# Substitutions in a nanobody against a bacterial nucleotidyltransferase domain-containing protein

Target, a bacterial nucleotidyltransferase domain-containing protein: MPELQVEPKDLRIIQRILRTLVPGMEVWAFGSRVHGENLKPFSDLDLVVISPVPLPCLQMLDLKEAFTESDLPFKVDLLDWSTLGESFRKKIAQSYLVVQLS

Starting nanobody, numbered sequentially along the chain: QVKLEESGGGSVQTGGSLRLTCAASGRTSSVYAMGWFRQAPGKEREFVSGIILKRGYKGYADSVKGRFTISRDNAKNTVDLQMNSLKPEDTAIYYCAAARRKQMTPDPSEYDYWGQGTQVTVSS

Here is the predicted structure of the unmutated complex.
Amino acid sequence: MPELQVEPKDLRIIQRILRTLVPGMEVWAFGSRVHGENLKPFSDLDLVVISPVPLPCLQMLDLKEAFTESDLPFKVDLLDWSTLGESFRKKIAQSYLVVQLS
Amino acid sequence: QVKLEESGGGSVQTGGSLRLTCAASGRTSSVYAMGWFRQAPGKEREFVSGIILKRGYKGYADSVKGRFTISRDNAKNTVDLQMNSLKPEDTAIYYCAAARRKQMTPDPSEYDYWGQGTQVTVSS
Repeated sequence: MPELQVEPKDLRIIQRILRTLVPGMEVWAFGSRVHGENLKPFSDLDLVVISPVPLPCLQMLDLKEAFTESDLPFKVDLLDWSTLGESFRKKIAQSYLVVQLS
Repeated sequence: QVKLEESGGGSVQTGGSLRLTCAASGRTSSVYAMGWFRQAPGKEREFVSGIILKRGYKGYADSVKGRFTISRDNAKNTVDLQMNSLKPEDTAIYYCAAARRKQMTPDPSEYDYWGQGTQVTVSS
């Protein structure tokens, strides 16, 4: 079973932030920390909140700021599913891991 | 303010080794990440290696991975770059950089403090 390619303590940081700021929302990880291609210690973590409608701007800002202020050693790229184009959604759906269930 | 001073640069033949040291002074308690960038004439400054000081989390550019080793001494506020198996394409000015951000990044615009640079020249 594929696992998100982050250290266990970093996974706990990620999960705590998501639980606090987007409670009850499904969140997926995708990109190099999921498929492992060209993965580097400084590779971003790509996350998308599976939202039915655009998230409020302040909620998204708070989420981004929490990751920036955290002890994670890599940056987090945060996306809102509801704002993505269909082709990009299909690419994400080909290879992802669920990091928070609704 | 934080001041960074590089040392250890110089000239060496292909296959040789050099050790660069970056000493940080001033308000270093706000520095979470340090790294090395290099710039050859006519090229953009490029990421070489970085380290998150608290965790010892390290990263390297592909072009130097396996040949260069970054290390830190938090008691001395220094970061070293051991450069082995040097090649002519490693010739550049090497800059120490430091960031108040806790995340490692190859993007030079994310670094708050820079040294003046030290020349490394690798002859064939």

All structures were modeled, and every effect on binding is a prediction drawn from them, not a measurement.

## K58I, T105S and E110W

The candidate bearing K58I, T105S and E110W was predicted to bind more weakly than the parent sequence, the best design at that point. In CDR3, binder Glu110 had formed a salt bridge with target Lys75, whereas tryptophan could only pack against it. The binder's Ile58 and Ser105 made glancing contacts. Elsewhere, binder Arg55 lost its links to target Glu7 and Pro73, and binder Tyr57 its hydrogen bond to the target Pro41 backbone.

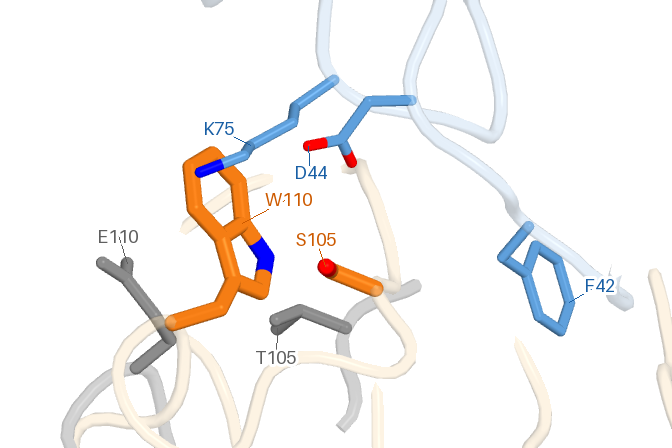
T105S and E110W near target Phe42, Asp44 and Lys75, with old side chains gray, new ones orange and target residues blue. Throughout, dashed lines are the polar contacts of just the one model drawn; the text follows the consensus of the predictions, so the two can differ.

## T105S and E110W

Introducing just T105S and E110W decreased predicted affinity, so K58I was not required for a decline. Packing again replaced the salt bridge to target Lys75, and binder Arg55 lost its pairing with target Glu7 and Asp10, suggesting that CDR3 changes could unsettle CDR2.

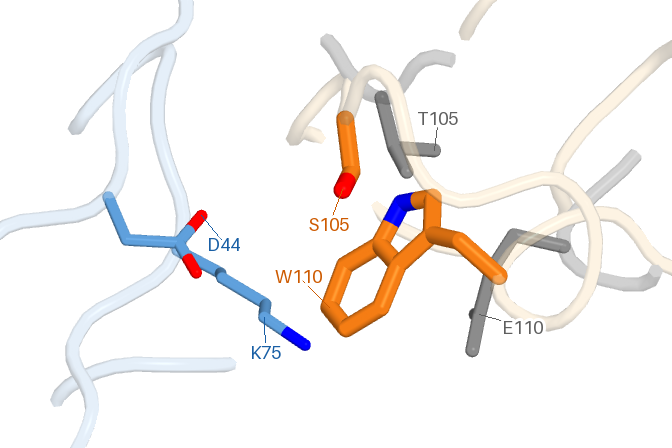
E110W and T105S near target Asp44 and Lys75.

## Y57L and K58Q

Y57L with K58Q, both in CDR2, gave a probable impairment of binding. Binder Leu57 still packed against target Pro41 and Pro73 but, lacking a hydroxyl, gave up tyrosine's hydrogen bond to the Pro41 backbone. This was the likelier cause, since lysine and glutamine at binder position 58 both merely grazed the target.

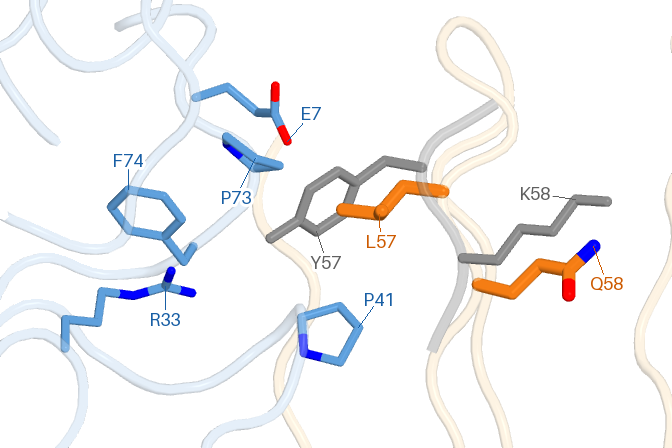
Y57L and K58Q with target Pro41, Pro73 and neighboring residues.

## R55H, Y57L and G59V

Predicted engagement by the R55H, Y57L and G59V candidate waned sharply, and no reliable complex emerged. Binder Arg55 had formed salt bridges with target Glu7 and Asp10, which a shorter, mostly neutral histidine would struggle to keep. Removing the binder's Tyr57 hydroxyl and enlarging its Gly59, beside target Pro41 and Phe42, may have added to the loss.

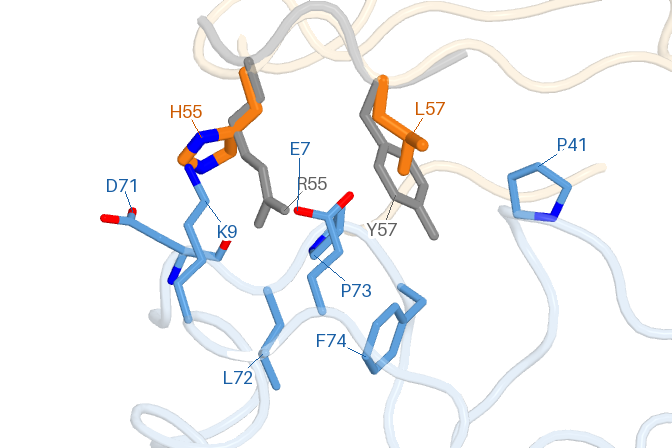
R55H and Y57L, overlaid on the parent pose, near target Glu7, Pro41 and Pro73.

## V31I and K54F

The computed verdict on V31I with K54F was greatly reduced binding. Binder Val31, in CDR1, had made no stable contact, and binder Lys54, in CDR2, had only brushed target Asp71. The candidate could not be placed with confidence, and those sparse contacts did not explain why.

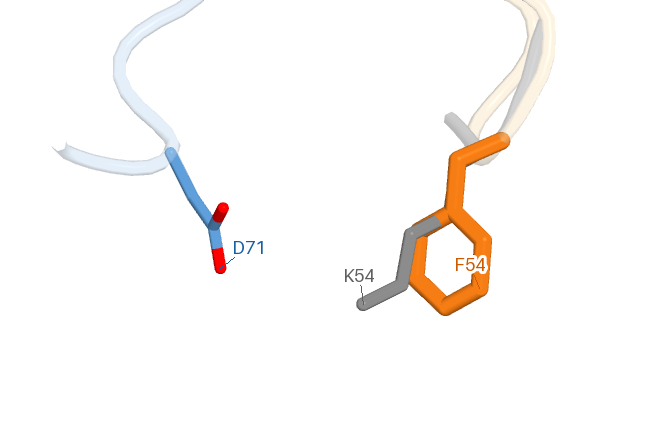
K54F, overlaid on the parent pose, beside target Asp71.

## V31I and E110W

V31I with E110W was predicted to be highly unfavorable for binding. Binder Trp110 packed against target Lys75 in place of the salt bridge, and binder Arg55 lost target Glu7. Binder Ile31 made no lasting contact, yet its presence in successive steep declines suggested an indirect effect, perhaps on loop shape.

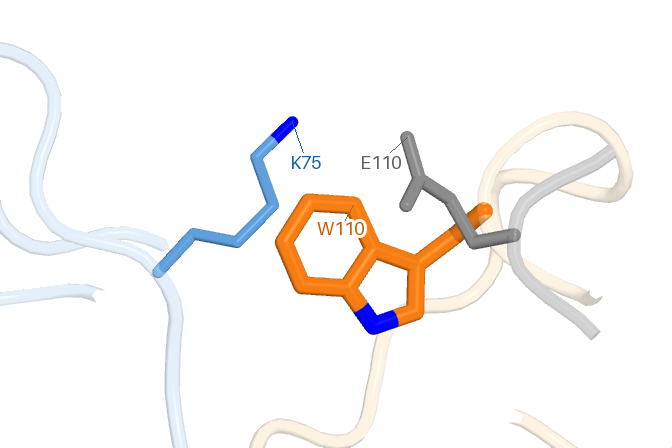
E110W beside target Lys75.

## I52L, R55H and Q103V

The I52L, R55H and Q103V candidate was predicted to bind far more weakly than the parent sequence, and its pose was uncertain. Binder Gln103, in CDR3, had hydrogen-bonded to the backbone of target Thr68, Ser70 and Leu72, which valine's side chain cannot do. The binder also lost Arg55, so the effect of altering Ile52, at the edge of target Pro73, could not be separated.

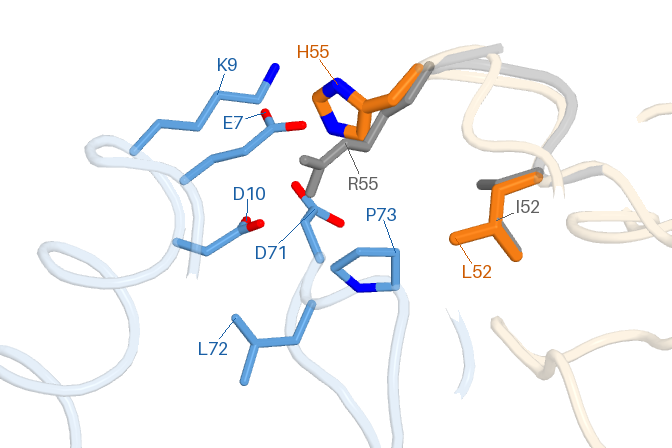
R55H and I52L, overlaid on the parent pose, near target Glu7, Asp10 and Pro73.

## Y57I, R101E and Q103E

Introducing Y57I, R101E and Q103E greatly decreased predicted affinity and left no dependable pose. Reversing binder Arg101 might have relieved repulsion from target Lys75. However, glutamate at binder position 103 lacked the amide that donates hydrogen bonds to backbone carbonyls, and binder Ile57 lacked tyrosine's hydroxyl, which plausibly outweighed any benefit.

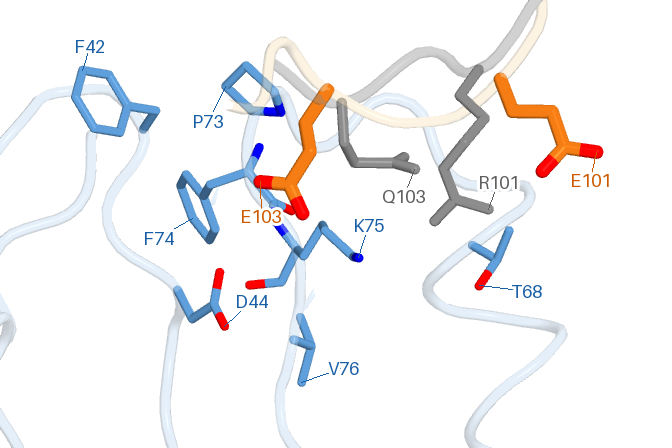
Q103E and R101E, overlaid on the parent pose, near target Thr68, Pro73 and Lys75.

## R101S, M104Q and E110D

Together, R101S, M104Q and E110D in CDR3 gave a probable severe impairment, with no trustworthy pose. Binder Met104 had packed against target Phe42 while pairing backbone to backbone with target Pro73, and polar glutamine may have suited that aromatic surface poorly. The shorter binder Asp110 may also have fallen short of target Lys75, whatever relief came from removing the binder's Arg101 charge.

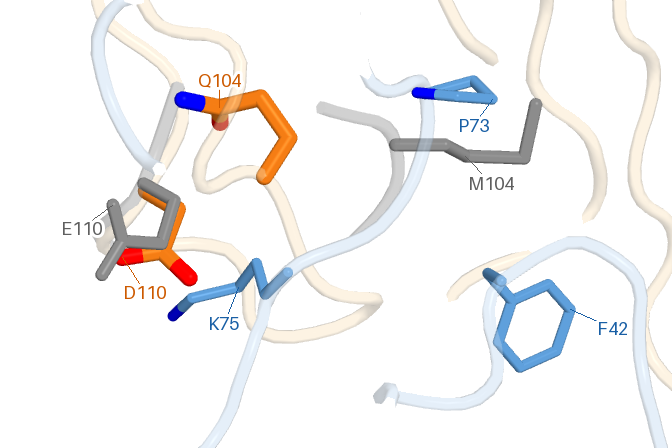
M104Q and E110D, overlaid on the parent pose, near target Phe42, Pro73 and Lys75.

## I52A, R55Y and T105D

Modeled engagement by the I52A, R55Y and T105D candidate fell steeply, and its placement was unresolved. Tyrosine at binder position 55 offered no positive charge to target Glu7 and Asp10, a plausible cause. The binder's Ile52 and Thr105 had made only marginal contacts, though their replacement could have contributed.

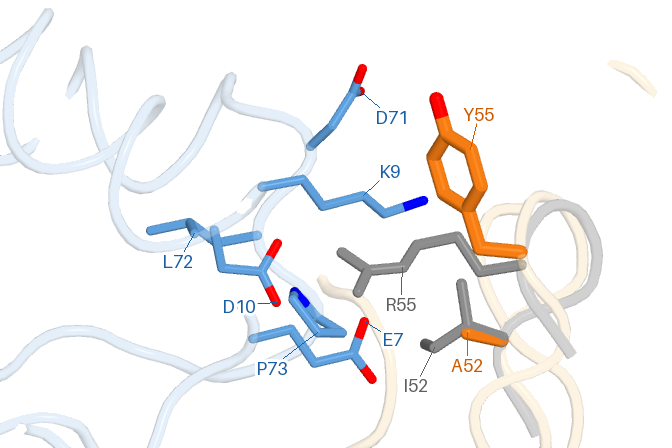
R55Y and I52A, overlaid on the parent pose, near target Glu7, Asp10 and Pro73.

## K58L, K102Q and Q103G

The predicted verdict on K58L, K102Q and Q103G was much weaker binding, without a credible pose. Binder Lys102 had formed a salt bridge with target Asp71 and a hydrogen bond to the target Glu69 backbone. Neutralizing it while removing the neighboring Gln103 side chain probably cost CDR3 much of its hold. Binder position 58 had been peripheral.

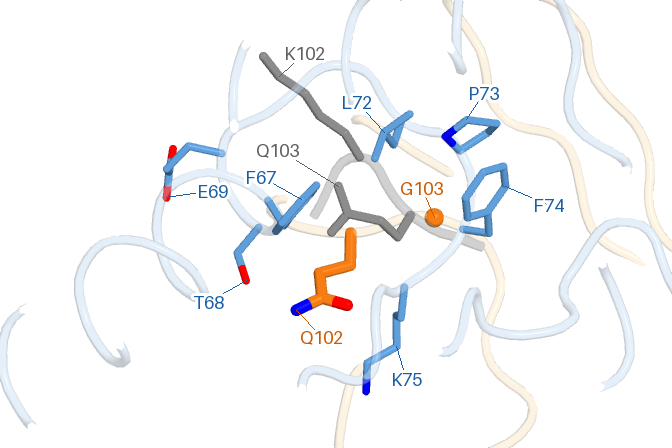
Q103G and K102Q, overlaid on the parent pose, near target Thr68, Glu69 and Pro73.

## I52V, K58I and E110W

The combination of I52V, K58I and E110W was predicted to favor binding and became the parent sequence. Binder Val52 packed against target Pro73, which isoleucine had only skimmed, while binder Ile58 remained peripheral. The binder's Trp110 and Thr105 both packed against target Lys75, whose long aliphatic stem suits such contacts, although binder Lys102 lost its hydrogen bond to target Glu69.

Unlike the earlier E110W candidates, this one preserved the salt bridge from binder Arg55 to target Glu7. It differed from the first candidate only in having Val52 and retaining Thr105, so the value of the tryptophan apparently depended on its context.

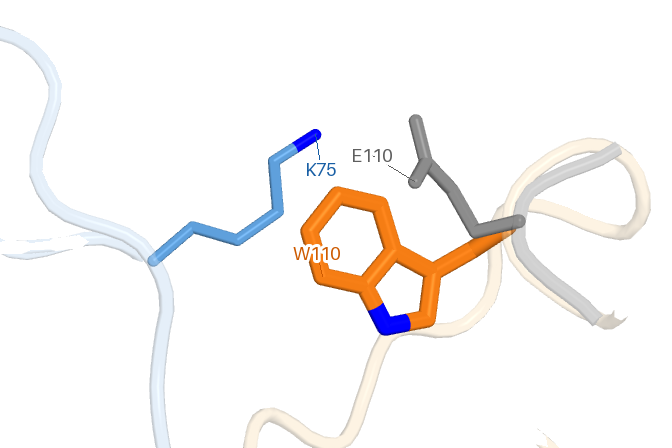
E110W beside target Lys75.

## A33Q and K54F

The A33Q and K54F candidate was predicted to bind more strongly than the parent sequence and replaced it. Binder Phe54 packed against target Asp71, where lysine had made no stable contact in this parent, while binder Gln33, in CDR1, made none, like the alanine before it. Binder Arg55 gained packing against target Lys9, and binder Val52 lost its packing on target Pro73. The phenylalanine may have added useful surface, but it was never tested alone and had fared poorly alongside V31I.

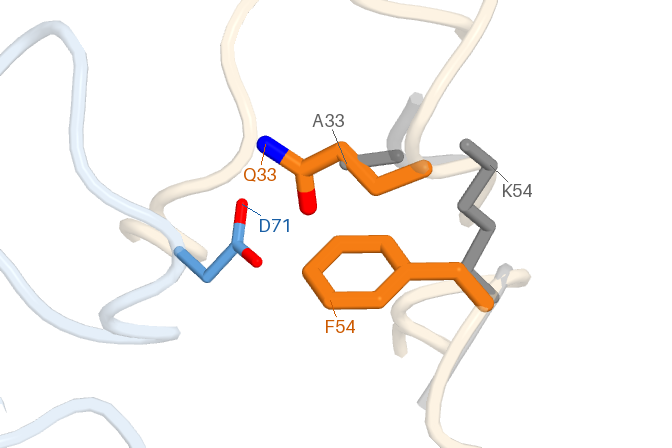
K54F and A33Q, with target Asp71.

## V31T and R55E

Introducing V31T and R55E markedly decreased predicted affinity. Binder Glu55 only grazed target Lys9, forfeiting arginine's salt bridges to target Glu7 and Asp10 and its contacts with target Asp71 and Pro73. Binder Gln103 also lost its hydrogen bond to target Thr68. The acidic pair evidently mattered more than nearby Lys9, although binder Thr31, itself without steady contact, may have shared responsibility.

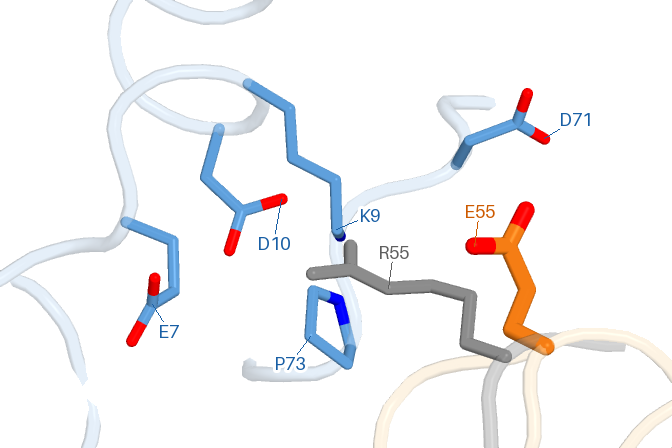
R55E among target Glu7, Lys9, Asp10, Asp71 and Pro73.

## F54N, G59D and P106Y

F54N, G59D and P106Y amounted to a probable major impairment, and no reliable pose was found. The binder's Pro106, in CDR3, had packed against target Phe42, with its Gly59 lying close by, so bulkier or charged replacements may have crowded that surface. The binder also gave up the Phe54 ring that had rested on target Asp71.

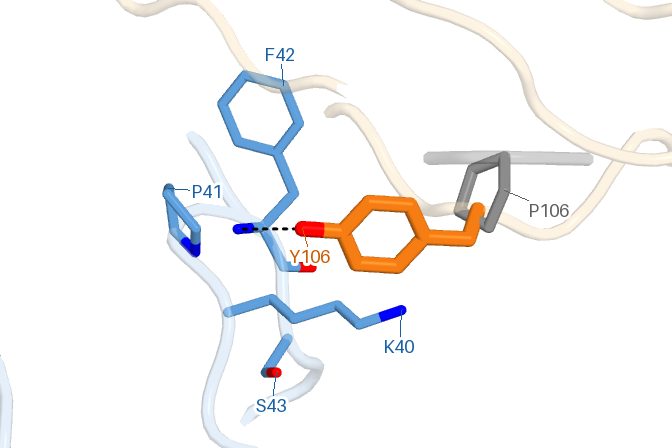
P106Y near target Lys40, Pro41, Phe42 and Ser43.

## Y57N and T105K

Predicted engagement by the Y57N and T105K candidate dropped sharply, leaving the pose undetermined. Asparagine was probably too short to reproduce binder Tyr57's hydrogen bond and packing across target Pro41 and Pro73. Binder Lys105 also put a positive charge where threonine had packed against target Lys75, inviting repulsion.

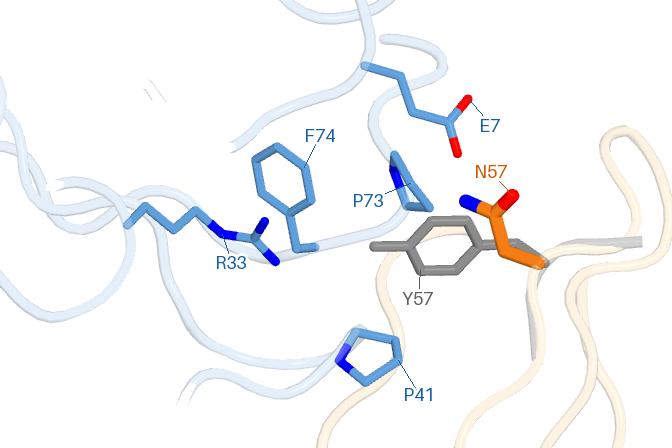
Y57N, overlaid on the parent pose, near target Pro41 and Pro73.

## G56D

The computed verdict on G56D, in CDR2, was improved binding, and this candidate became the parent sequence. Neither glycine nor aspartate made steady contact with the target, and binder Arg55 lost its hydrogen bond to the target Asp71 backbone. The contacts therefore did not explain the gain, which might have reflected a better-organized loop.

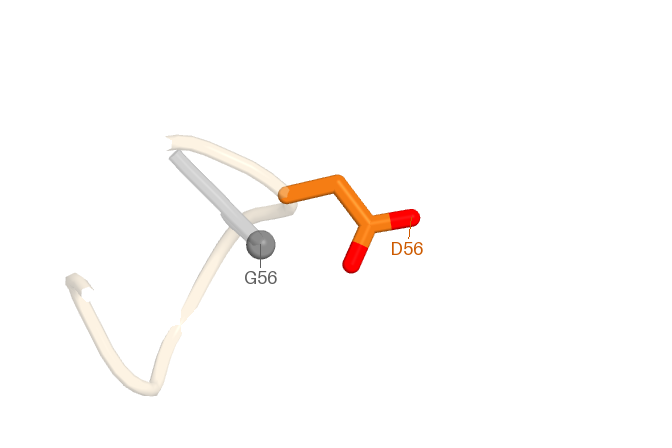
G56D, with no target residue near enough to be drawn.

## R55D, Y57D and Q103F

R55D, Y57D and Q103F were together predicted to be strongly unfavorable, and no convincing complex formed. Binder Asp55 would have brought negative charge toward target Glu7 and Asp10, binder Asp57 lacked a ring to lay against the target's prolines, and binder Phe103 had no side-chain hydrogen bond donor. Any of these could have undermined the interface.

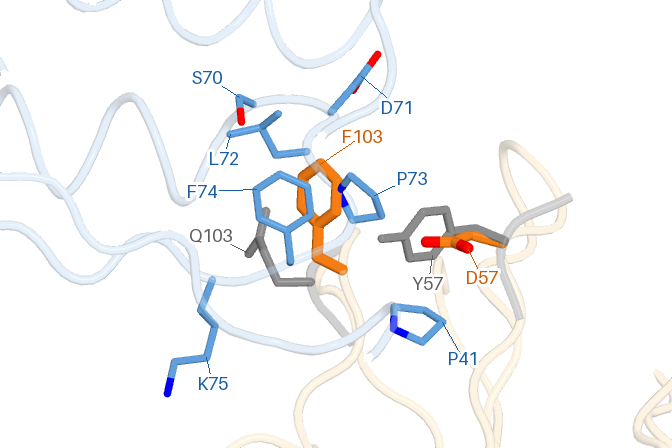
Q103F and Y57D, overlaid on the parent pose, near target Pro41, Leu72 and Pro73.

## The resulting design and the target's preferences

The best design carried A33Q, I52V, K54F, G56D, K58I and E110W. It was predicted to bind far better than the starting nanobody, through a confidently modeled interface.

Final sequence: QVKLEESGGGSVQTGGSLRLTCAASGRTSSVYQMGWFRQAPGKEREFVSGIVLFRDYIGYADSVKGRFTISRDNAKNTVDLQMNSLKPEDTAIYYCAAARRKQMTPDPSWYDYWGQGTQVTVSS

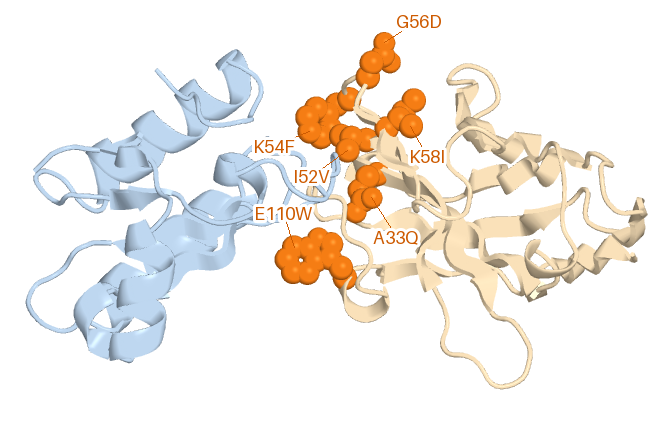
The final complex, with the target pale blue, the binder pale orange and side chains differing from the start as orange spheres.

The predictions favored a long, positive side chain at binder position 55 for target Glu7 and Asp10, and a tyrosine at 57 that could both pack against the target's prolines and hydrogen-bond to its backbone. In CDR3, they favored Lys102 opposite target Asp71 and the Gln103 amide against the backbone of target Thr68 and Leu72. The binder's nonpolar Met104, Pro106 and framework Phe47 covered target Phe42, while its framework Asp62 paired with target Lys40. These preferences were inferred from persistent contacts and combined substitutions, not isolated tests.

Around this core, the models favored the binder's Asp56 on its own, and its Val52, Phe54 and Trp110 in particular combinations, with Thr105 retained beside target Lys75. They argued against neutralizing or reversing binder Arg55, replacing binder Tyr57 or Gln103, or crowding target Phe42, and suggested leaving binder Val31 alone despite its lack of steady contact.